The target was lysozyme, with this sequence: MSLRNKIAIGALTGVLGMTGALVSWFEGRSLVAYLDPVGIPTICEGVTLGVKLGDQATPAQCDQLLLRELRIALTAVDRQVRMPLPDTRRAALGSFVYNVGERQFSSSTLLRLLNSGDVRGACAQLSRWVYAGGKELAGLVHRRAAEREMCEVGL

The starting design was a minibinder: RRRFRRLSPFLRFMYRAFLRFAELLGNTEFRRRFSDGDRGFDDFVDFLRRLFGRFDFRRFDLR

Modelled complex:
Amino acid sequence: MSLRNKIAIGALTGVLGMTGALVSWFEGRSLVAYLDPVGIPTICEGVTLGVKLGDQATPAQCDQLLLRELRIALTAVDRQVRMPLPDTRRAALGSFVYNVGERQFSSSTLLRLLNSGDVRGACAQLSRWVYAGGKELAGLVHRRAAEREMCEVGL
Amino acid sequence: RRRFRRLSPFLRFMYRAFLRFAELLGNTEFRRRFSDGDRGFDDFVDFLRRLFGRFDFRRFDLR
Repeated sequence: MSLRNKIAIGALTGVLGMTGALVSWFEGRSLVAYLDPVGIPTICEGVTLGVKLGDQATPAQCDQLLLRELRIALTAVDRQVRMPLPDTRRAALGSFVYNVGERQFSSSTLLRLLNSGDVRGACAQLSRWVYAGGKELAGLVHRRAAEREMCEVGL
Repeated sequence: RRRFRRLSPFLRFMYRAFLRFAELLGNTEFRRRFSDGDRGFDDFVDFLRRLFGRFDFRRFDLR
């Protein structure tokens, strides 16, 4: 296998592939718009922007939305984190940002601790992000625990 | 055979997701390397273990 092919496989199965698989695992996929726990119309892998009840998507449409949203989330991580991240931690943070959004990430204690060098403290902050509409959701507790363990690989 | 690897819903999901992303991104080399049935899955799990080290993927099966 050529060096170019090895680099291409690494890039595909690196952060983008890991983050995409994690997001798909936690979000599931719906081809028909539904209301999330706080009443926001949602479709595909947790996509909410511009979504109305009654909307439908093909699998191919969901794939393109997922890829676009993944790139947005990972770009936010890469822009705002000012320290080296191993791929597993970058993917965990990408999955987190995909779920909570760039605005919440930008102002988070998690990001502040990470940029100050407190990596273990930053990963621990994931456990706080388990509420929607003022209620603790078991699905978010499970998701954050998994993201935290992945964030802590290598520590 | 590594029985627990084959029974993990998370690892099976990851395998299918990576193959789907390989198709979406046009990475034919990944598909050639990892698409051969159970052999492809076993090779993929070994590839993941090199990326994640000693991480226990079974913990994700409690989503």

All structures and binding changes here were computed by a model assessing predicted interfaces; none was measured.

The first step changed the binder's leucine 62 to arginine, and predicted binding stayed about the same. This loop leucine had only grazed the target's His142, and arginine found no lasting partner. Little was lost or gained, and the starting design remained the parent sequence.

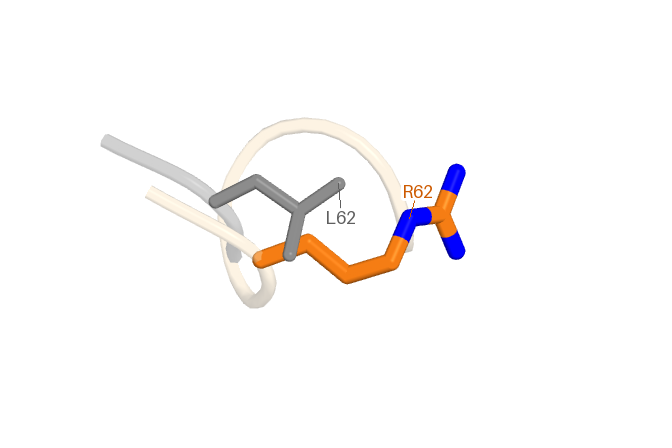
Leucine 62 to arginine, with the old side chain gray and the new one orange; target residues, blue in these close-ups, are too distant to appear here. Here and below, any dashes link polar atoms that lie close in one sampled model; a bond that most other predictions lack is treated as absent in the text.

Next came two loop changes together, phenylalanine 55 to asparagine and arginine 63 to tryptophan, giving a poorer predicted binder. Phe55 had rested against the target's Glu149 and Val153, and Arg63 against its Trp25. The model could not place this variant reliably, so neither change could be singled out. Both were dropped.

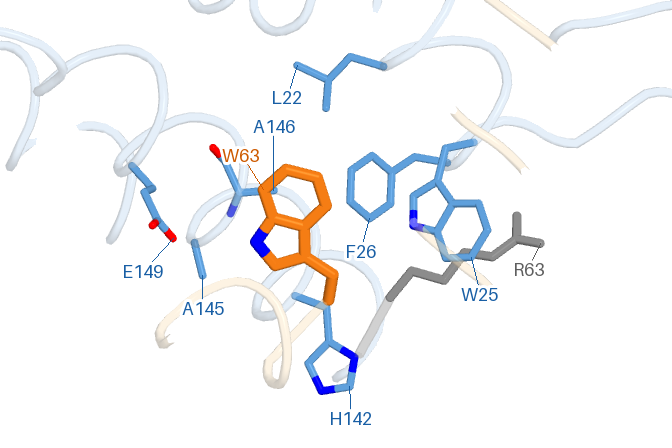
Arginine 63 to tryptophan, with target residues including Trp25, Phe26 and His142.

With methionine 14 to glutamine and phenylalanine 30 to valine, predicted binding was far weaker. Met14, in the binder's first helix, had touched the target's Ala21, while Phe30, in the second, met its Leu12 and Thr13. The variant's position was uncertain. Making one hydrophobic contact polar while shrinking another may have removed too much nonpolar surface.

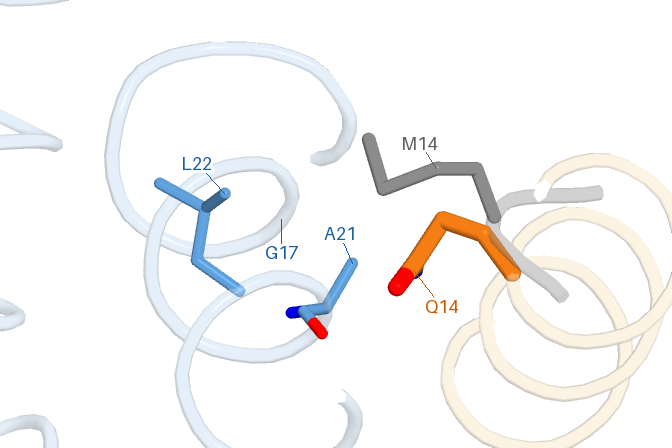
Methionine 14 to glutamine, laid onto the earlier design's pose, near the target's Gly17, Ala21 and Leu22.

Changing phenylalanine 55 to valine was predicted to boost binding. Valine stayed against the target's Glu149 but let go of Val153. Nearby, the binder's Leu62 settled against the target's His142, while the binder's Phe60 lost the target's Phe26. A smaller hydrophobic residue may have let the loop sit more comfortably, though this exchange of contacts gave no clear explanation. The variant became the parent sequence.

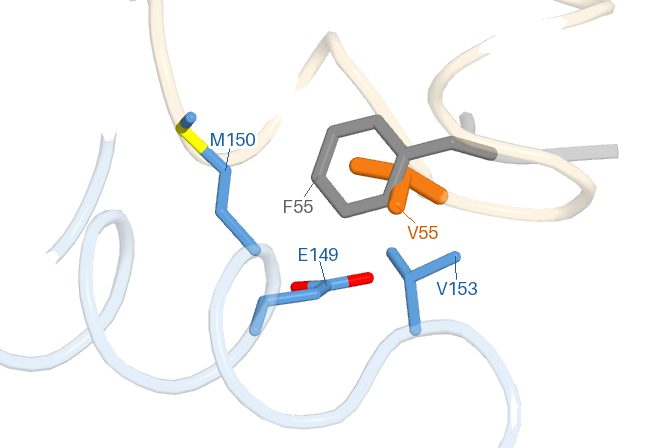
Phenylalanine 55 to valine, beside the target's Glu149, Met150 and Val153.

Alanine 17 to valine, in the first helix, also came out ahead in the prediction. Alanine had reached only the target's Ala21; valine covered Gly20 too. Glycine and alanine leave shallow places on a helix, which a branched side chain could plausibly fill. The binder also gained contacts from Phe13 to the target's Ala21 and from Phe21 to its Leu16, plus a hydrogen bond from Asn27 to its Ala8 backbone. Val17 was carried forward.

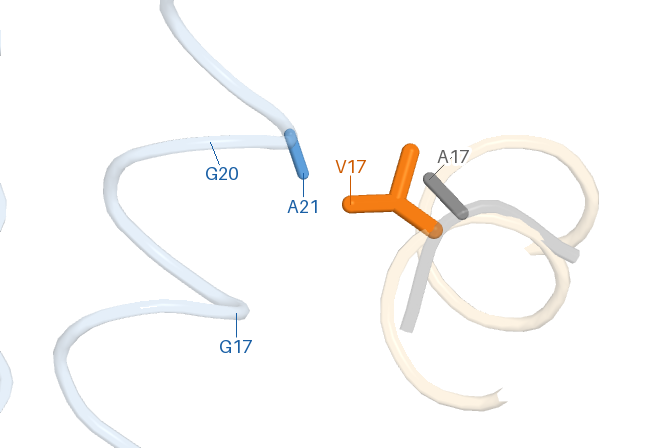
Valine replacing alanine 17, opposite the target's Gly17, Gly20 and Ala21.

The following step, asparagine 27 to alanine, underperformed in silico. From the loop after the first helix, asparagine had hydrogen-bonded to the target's Thr13 and the backbone of Ala8 and Ile9. Alanine's methyl group could form no such bonds and merely brushed Ile9 and Thr13. The binder's Phe30 and Phe34 also lost contacts with that target loop, suggesting that the polar side chain had helped anchor it.

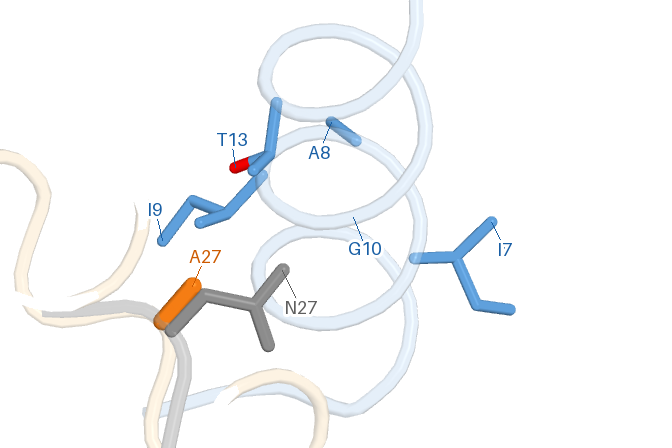
Asparagine 27 to alanine, alongside the target's Ala8, Ile9, Gly10 and Thr13.

Pairing phenylalanine 13 to leucine with phenylalanine 30 to arginine made a much poorer predicted binder. Phe13 had spanned the target's Ala21, Ser24 and Trp25. Phe30 had lain against its Ile9, with a backbone hydrogen bond to Ala8. No dependable arrangement emerged for the variant. Losing a broad ring at one site and placing a charge by a hydrophobic partner at the other could each have hurt.

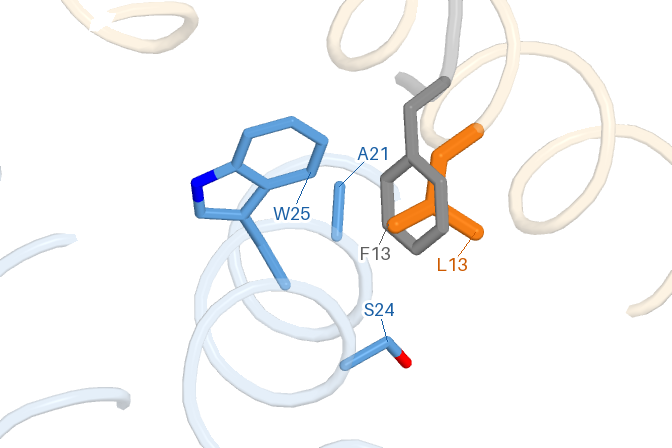
Phenylalanine 13 to leucine, facing the target's Ala21, Ser24 and Trp25.

Arginine 63 to histidine was predicted to diminish binding. At the binder's tail, arginine had lain against the target's Trp25, whereas histidine held no persistent contact. Arginine's length and flat, charged tip suit an aromatic face, which may explain the preference. The binder's Asn27 and Phe30 also lost hydrogen bonds to the target's backbone. Arg63 stayed.

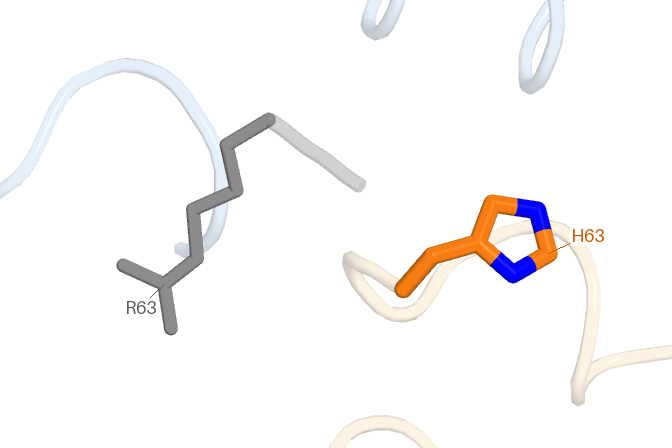
Arginine 63 to histidine, with the old binder laid onto the new pose and no target residue near enough to draw.

When proline 9 to methionine was combined with phenylalanine 10 to valine, the design fell far behind in the prediction. Pro9 had only skimmed the target's Trp25, and methionine found no regular partner. Phe10 had bridged the target's Ala21, Leu22 and Trp25, but valine kept just Trp25. That shorter reach was a plausible cause, though the two changes were not separated.

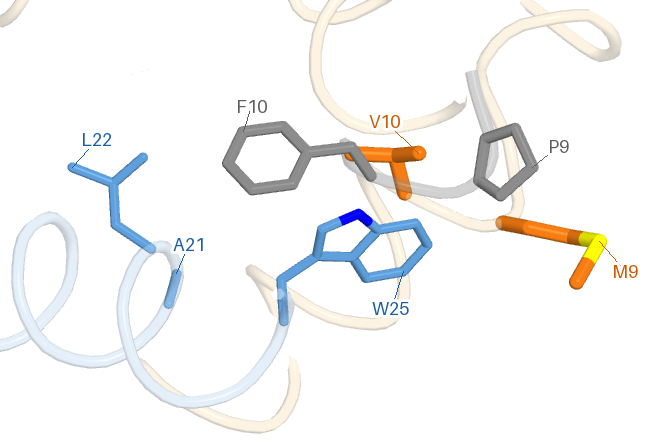
Proline 9 to methionine and phenylalanine 10 to valine, near the target's Ala21, Leu22 and Trp25.

Valine 55 to isoleucine, together with leucine 62 to aspartate, left predicted binding essentially level. Isoleucine traded the target's Glu149 for Val153, and aspartate kept leucine's contact with its His142. The binder's Asn27 and Phe30 again lost hydrogen bonds to the target's backbone, so that loss alone need not have explained the earlier setbacks. The parent sequence was retained.

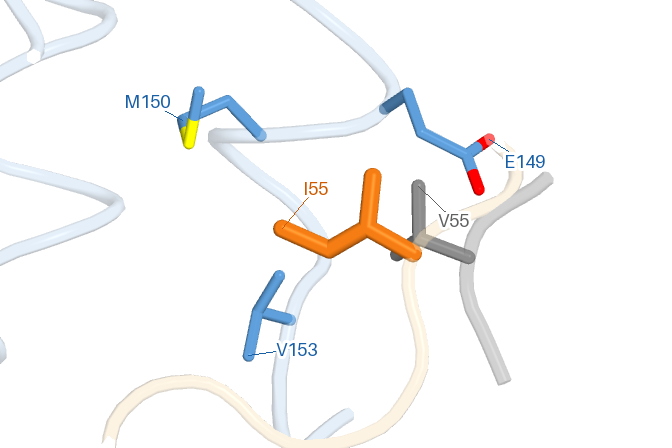
Valine 55 to isoleucine, next to the target's Glu149, Met150 and Val153.

The step combining phenylalanine 13 to valine and leucine 25 to alanine underperformed badly in silico. Val13 held the target's Trp25 but no longer reached Ala21 or Ser24. Ala25 lost leucine's faint contacts with the target's Thr13, Leu16 and Arg71. The binder's Phe21 and Leu24 shed contacts too, as though trimming both ends of the first helix had loosened its fit.

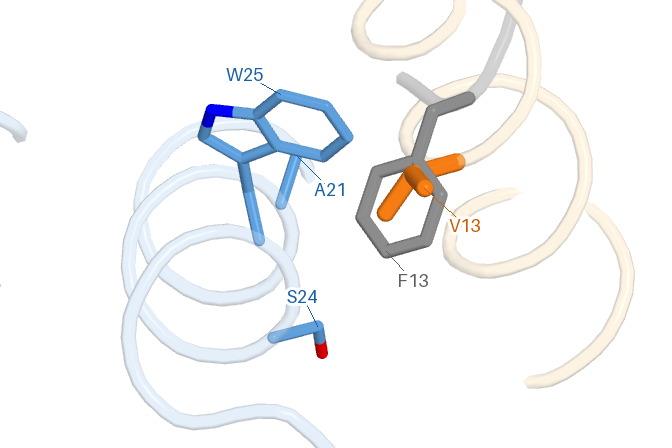
Phenylalanine 13 to valine, by the target's Ala21, Ser24 and Trp25.

Leucine 24 to methionine made no real difference to predicted binding. The longer, flexible side chain kept the target's Asp63 and Leu67 and added Gln64, while the binder's Leu25 gained the target's Leu16. Either hydrophobic residue seemed adequate, and extra contacts did not bring an advantage. Leu24 remained.

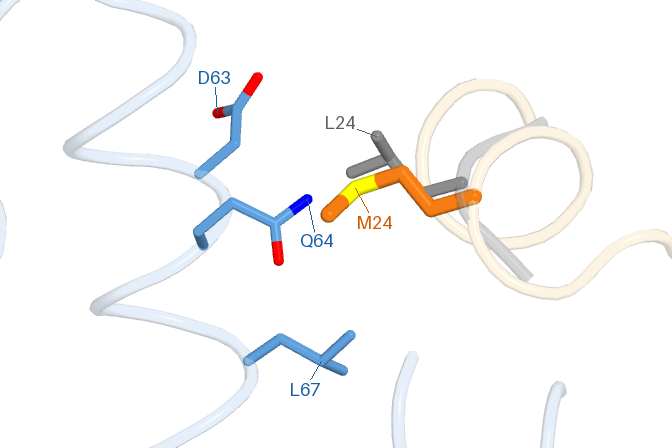
Leucine 24 to methionine, against the target's Asp63, Gln64 and Leu67.

Predicted binding was much weaker after phenylalanine 10 to methionine and phenylalanine 21 to methionine. Met10 kept only the target's Trp25, losing Ala21 and Leu22. Phe21 had nestled between two target helices, with Leu16, Gly17 and Gly20 on one side and Leu66, Leu67 and Leu70 on the other; Met21 reached only Leu67. Methionine is hydrophobic too, so ring shape and breadth probably mattered, at one position or both.

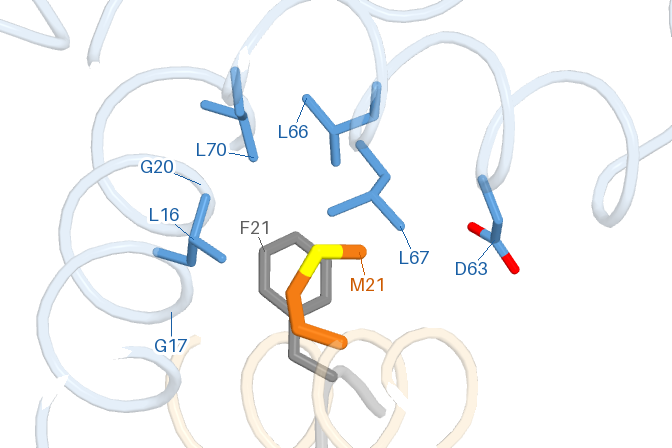
Phenylalanine 21 to methionine, among target residues including Leu16, Gly20, Leu66, Leu67 and Leu70.

Asparagine 27 to aspartate, made with leucine 51 to isoleucine, gave a better predicted binder. Aspartate kept the hydrogen bond to the target's Thr13, nestled against that residue, and bonded to the backbone of Gly10 instead of Ala8 and Ile9. A carboxylate is a good acceptor for backbone NH groups and threonine hydroxyls. In the third helix, Leu51 had contacted the target's Met18 and Thr88, whereas isoleucine only brushed Thr88 and Val153. The binder's Phe18 and Leu25 also gained contacts. Neither change could be credited alone, and both entered the parent sequence.

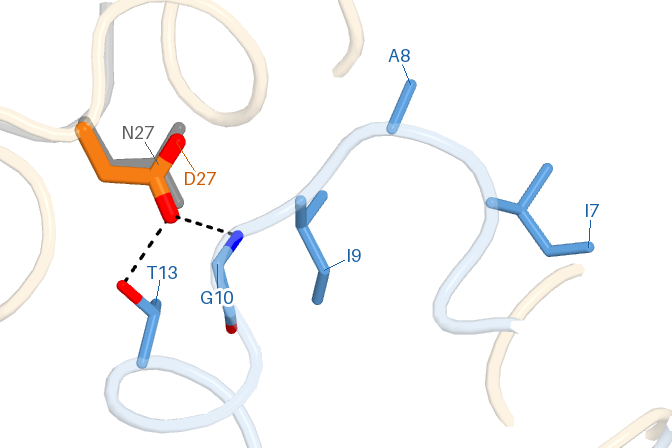
Asparagine 27 to aspartate, alongside the target's Ala8, Ile9, Gly10 and Thr13.

Phenylalanine 52 to tyrosine came out about even in the prediction. The ring, also in the third helix, kept the target's Met18 and Thr88 but exchanged Met150 and Val153 for Asp87. The binder's Asp56 gained a backbone hydrogen bond with the target's Glu149. New polar contacts may have offset the lost hydrophobic ones, and Phe52 stayed.

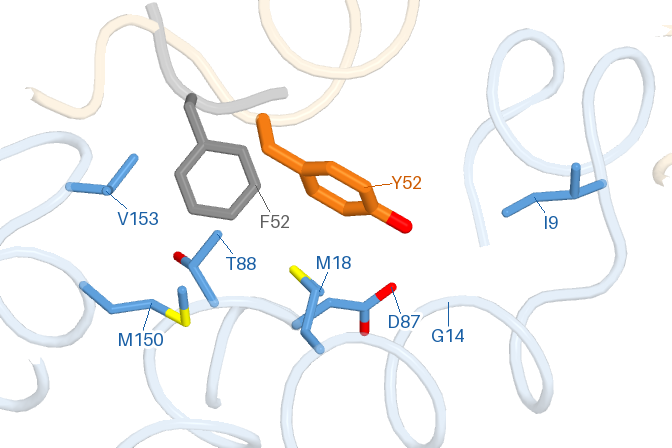
Phenylalanine 52 to tyrosine, with target residues including Met18, Asp87, Thr88 and Met150.

Alanine 22 to leucine was predicted to diminish binding sharply. This first-helix alanine had made only slight contact with the target's Thr13, yet with leucine the model found no trustworthy placement. There may have been no room for a larger side chain, either against the target or within the binder's own fold.

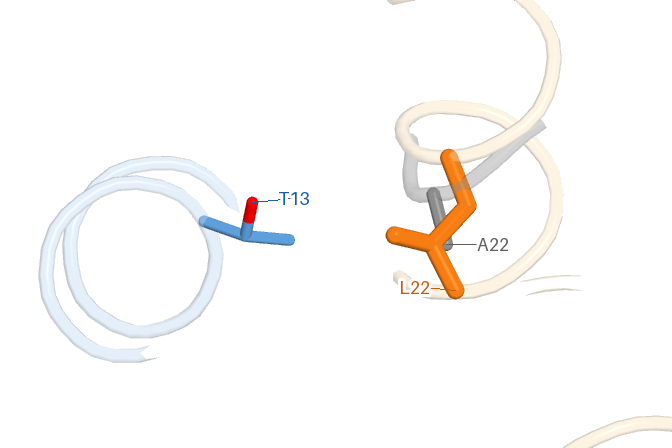
Alanine 22 to leucine, close to the target's Thr13.

Changing aspartate 27 to serine put the design behind in the prediction. Serine lost the hydrogen bonds to the target's Gly10 backbone and Thr13, keeping only a glancing contact with Thr13. Taken with the alanine result, this suggested that the position needed both a hydrogen-bonding group and the reach of asparagine or aspartate. Asp27 was kept.

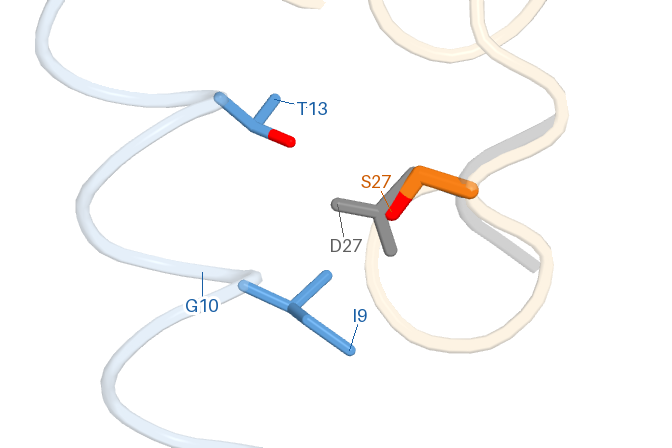
Aspartate 27 to serine, near the target's Ile9, Gly10 and Thr13.

With aspartate 56 to glutamate, predicted binding was weaker. This loop aspartate had no consistent target partner, while glutamate just reached the target's Glu149. Bringing like charges closer may have been unfavorable, but so faint a contact did not settle the cause. The change was discarded.

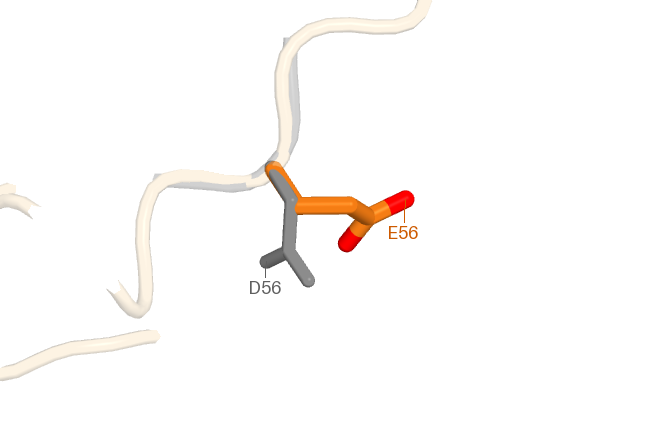
Aspartate 56 to glutamate, with no target residue close enough to be shown.

Valine 17 to isoleucine neither outperformed nor underperformed the parent sequence in silico. Both side chains covered the target's Gly20 and Ala21. Valine apparently filled that shallow spot well enough, and it stayed.

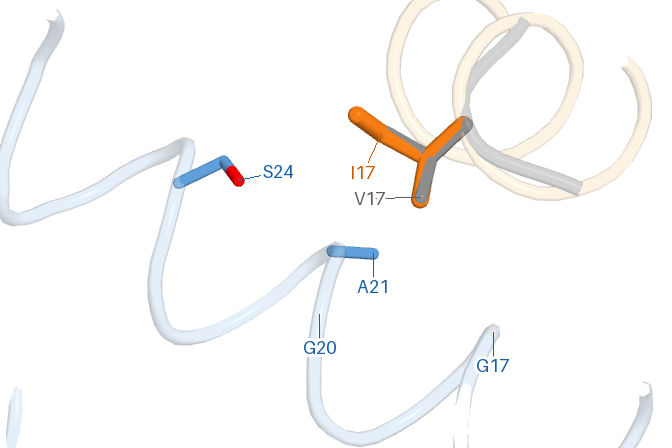
Valine 17 to isoleucine, opposite the target's Gly17, Gly20, Ala21 and Ser24.

The best design carried alanine 17 to valine, asparagine 27 to aspartate, leucine 51 to isoleucine and phenylalanine 55 to valine. It was a far better predicted binder than the start, with a confidently modelled interface.

Its sequence was: RRRFRRLSPFLRFMYRVFLRFAELLGDTEFRRRFSDGDRGFDDFVDFLRRIFGRVDFRRFDLR

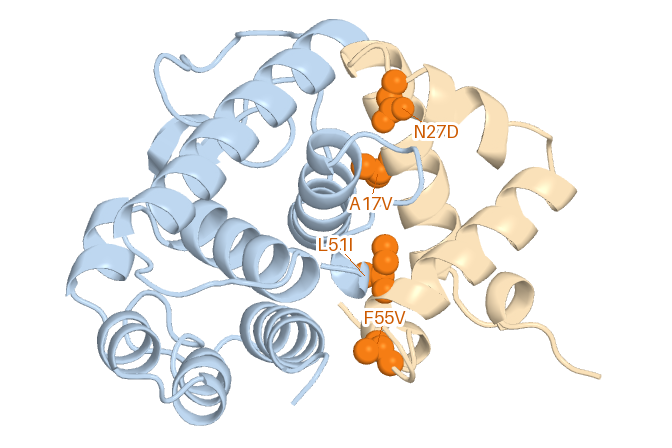
The final complex, with the target pale blue, the binder pale orange and side chains that differ from the start as orange spheres.

Overall, the predictions favored a broad hydrophobic face along the target helix running from Thr13 to Phe26. The binder's Phe10 and Phe13 covered the target's Ala21 and Trp25, its Met14 and Phe18 continued along that helix, and its Phe21 bridged to the target's Leu66, Leu67 and Leu70. Binder position 17 did best with valine or isoleucine over the target's Gly20 and Ala21. Position 27 suited aspartate or asparagine, hydrogen-bonding to the target's Thr13 and the loop before it, with the binder's Phe30 against the target's Ile9 nearby.

On the other flank, the favored design had either aromatic ring tried at position 52 against the target's Met18 and Thr88, a compact hydrophobic residue at 55, and arginine at 63 against the target's Trp25. The binder's Phe60, lying against the target's Leu22 and Met150, was never varied. Nor were the salt bridges from the binder's Arg20 and Arg59 to the target's Asp63 and Glu149. Positions 24 and 62 tolerated the alternatives tried.

The predictions argued against enlarging the binder's Ala22, shortening the side chain at 27, lengthening Asp56 or replacing Arg63. They also discouraged giving up the rings at 10, 13, 21 and 30, though those were only ever replaced in paired changes.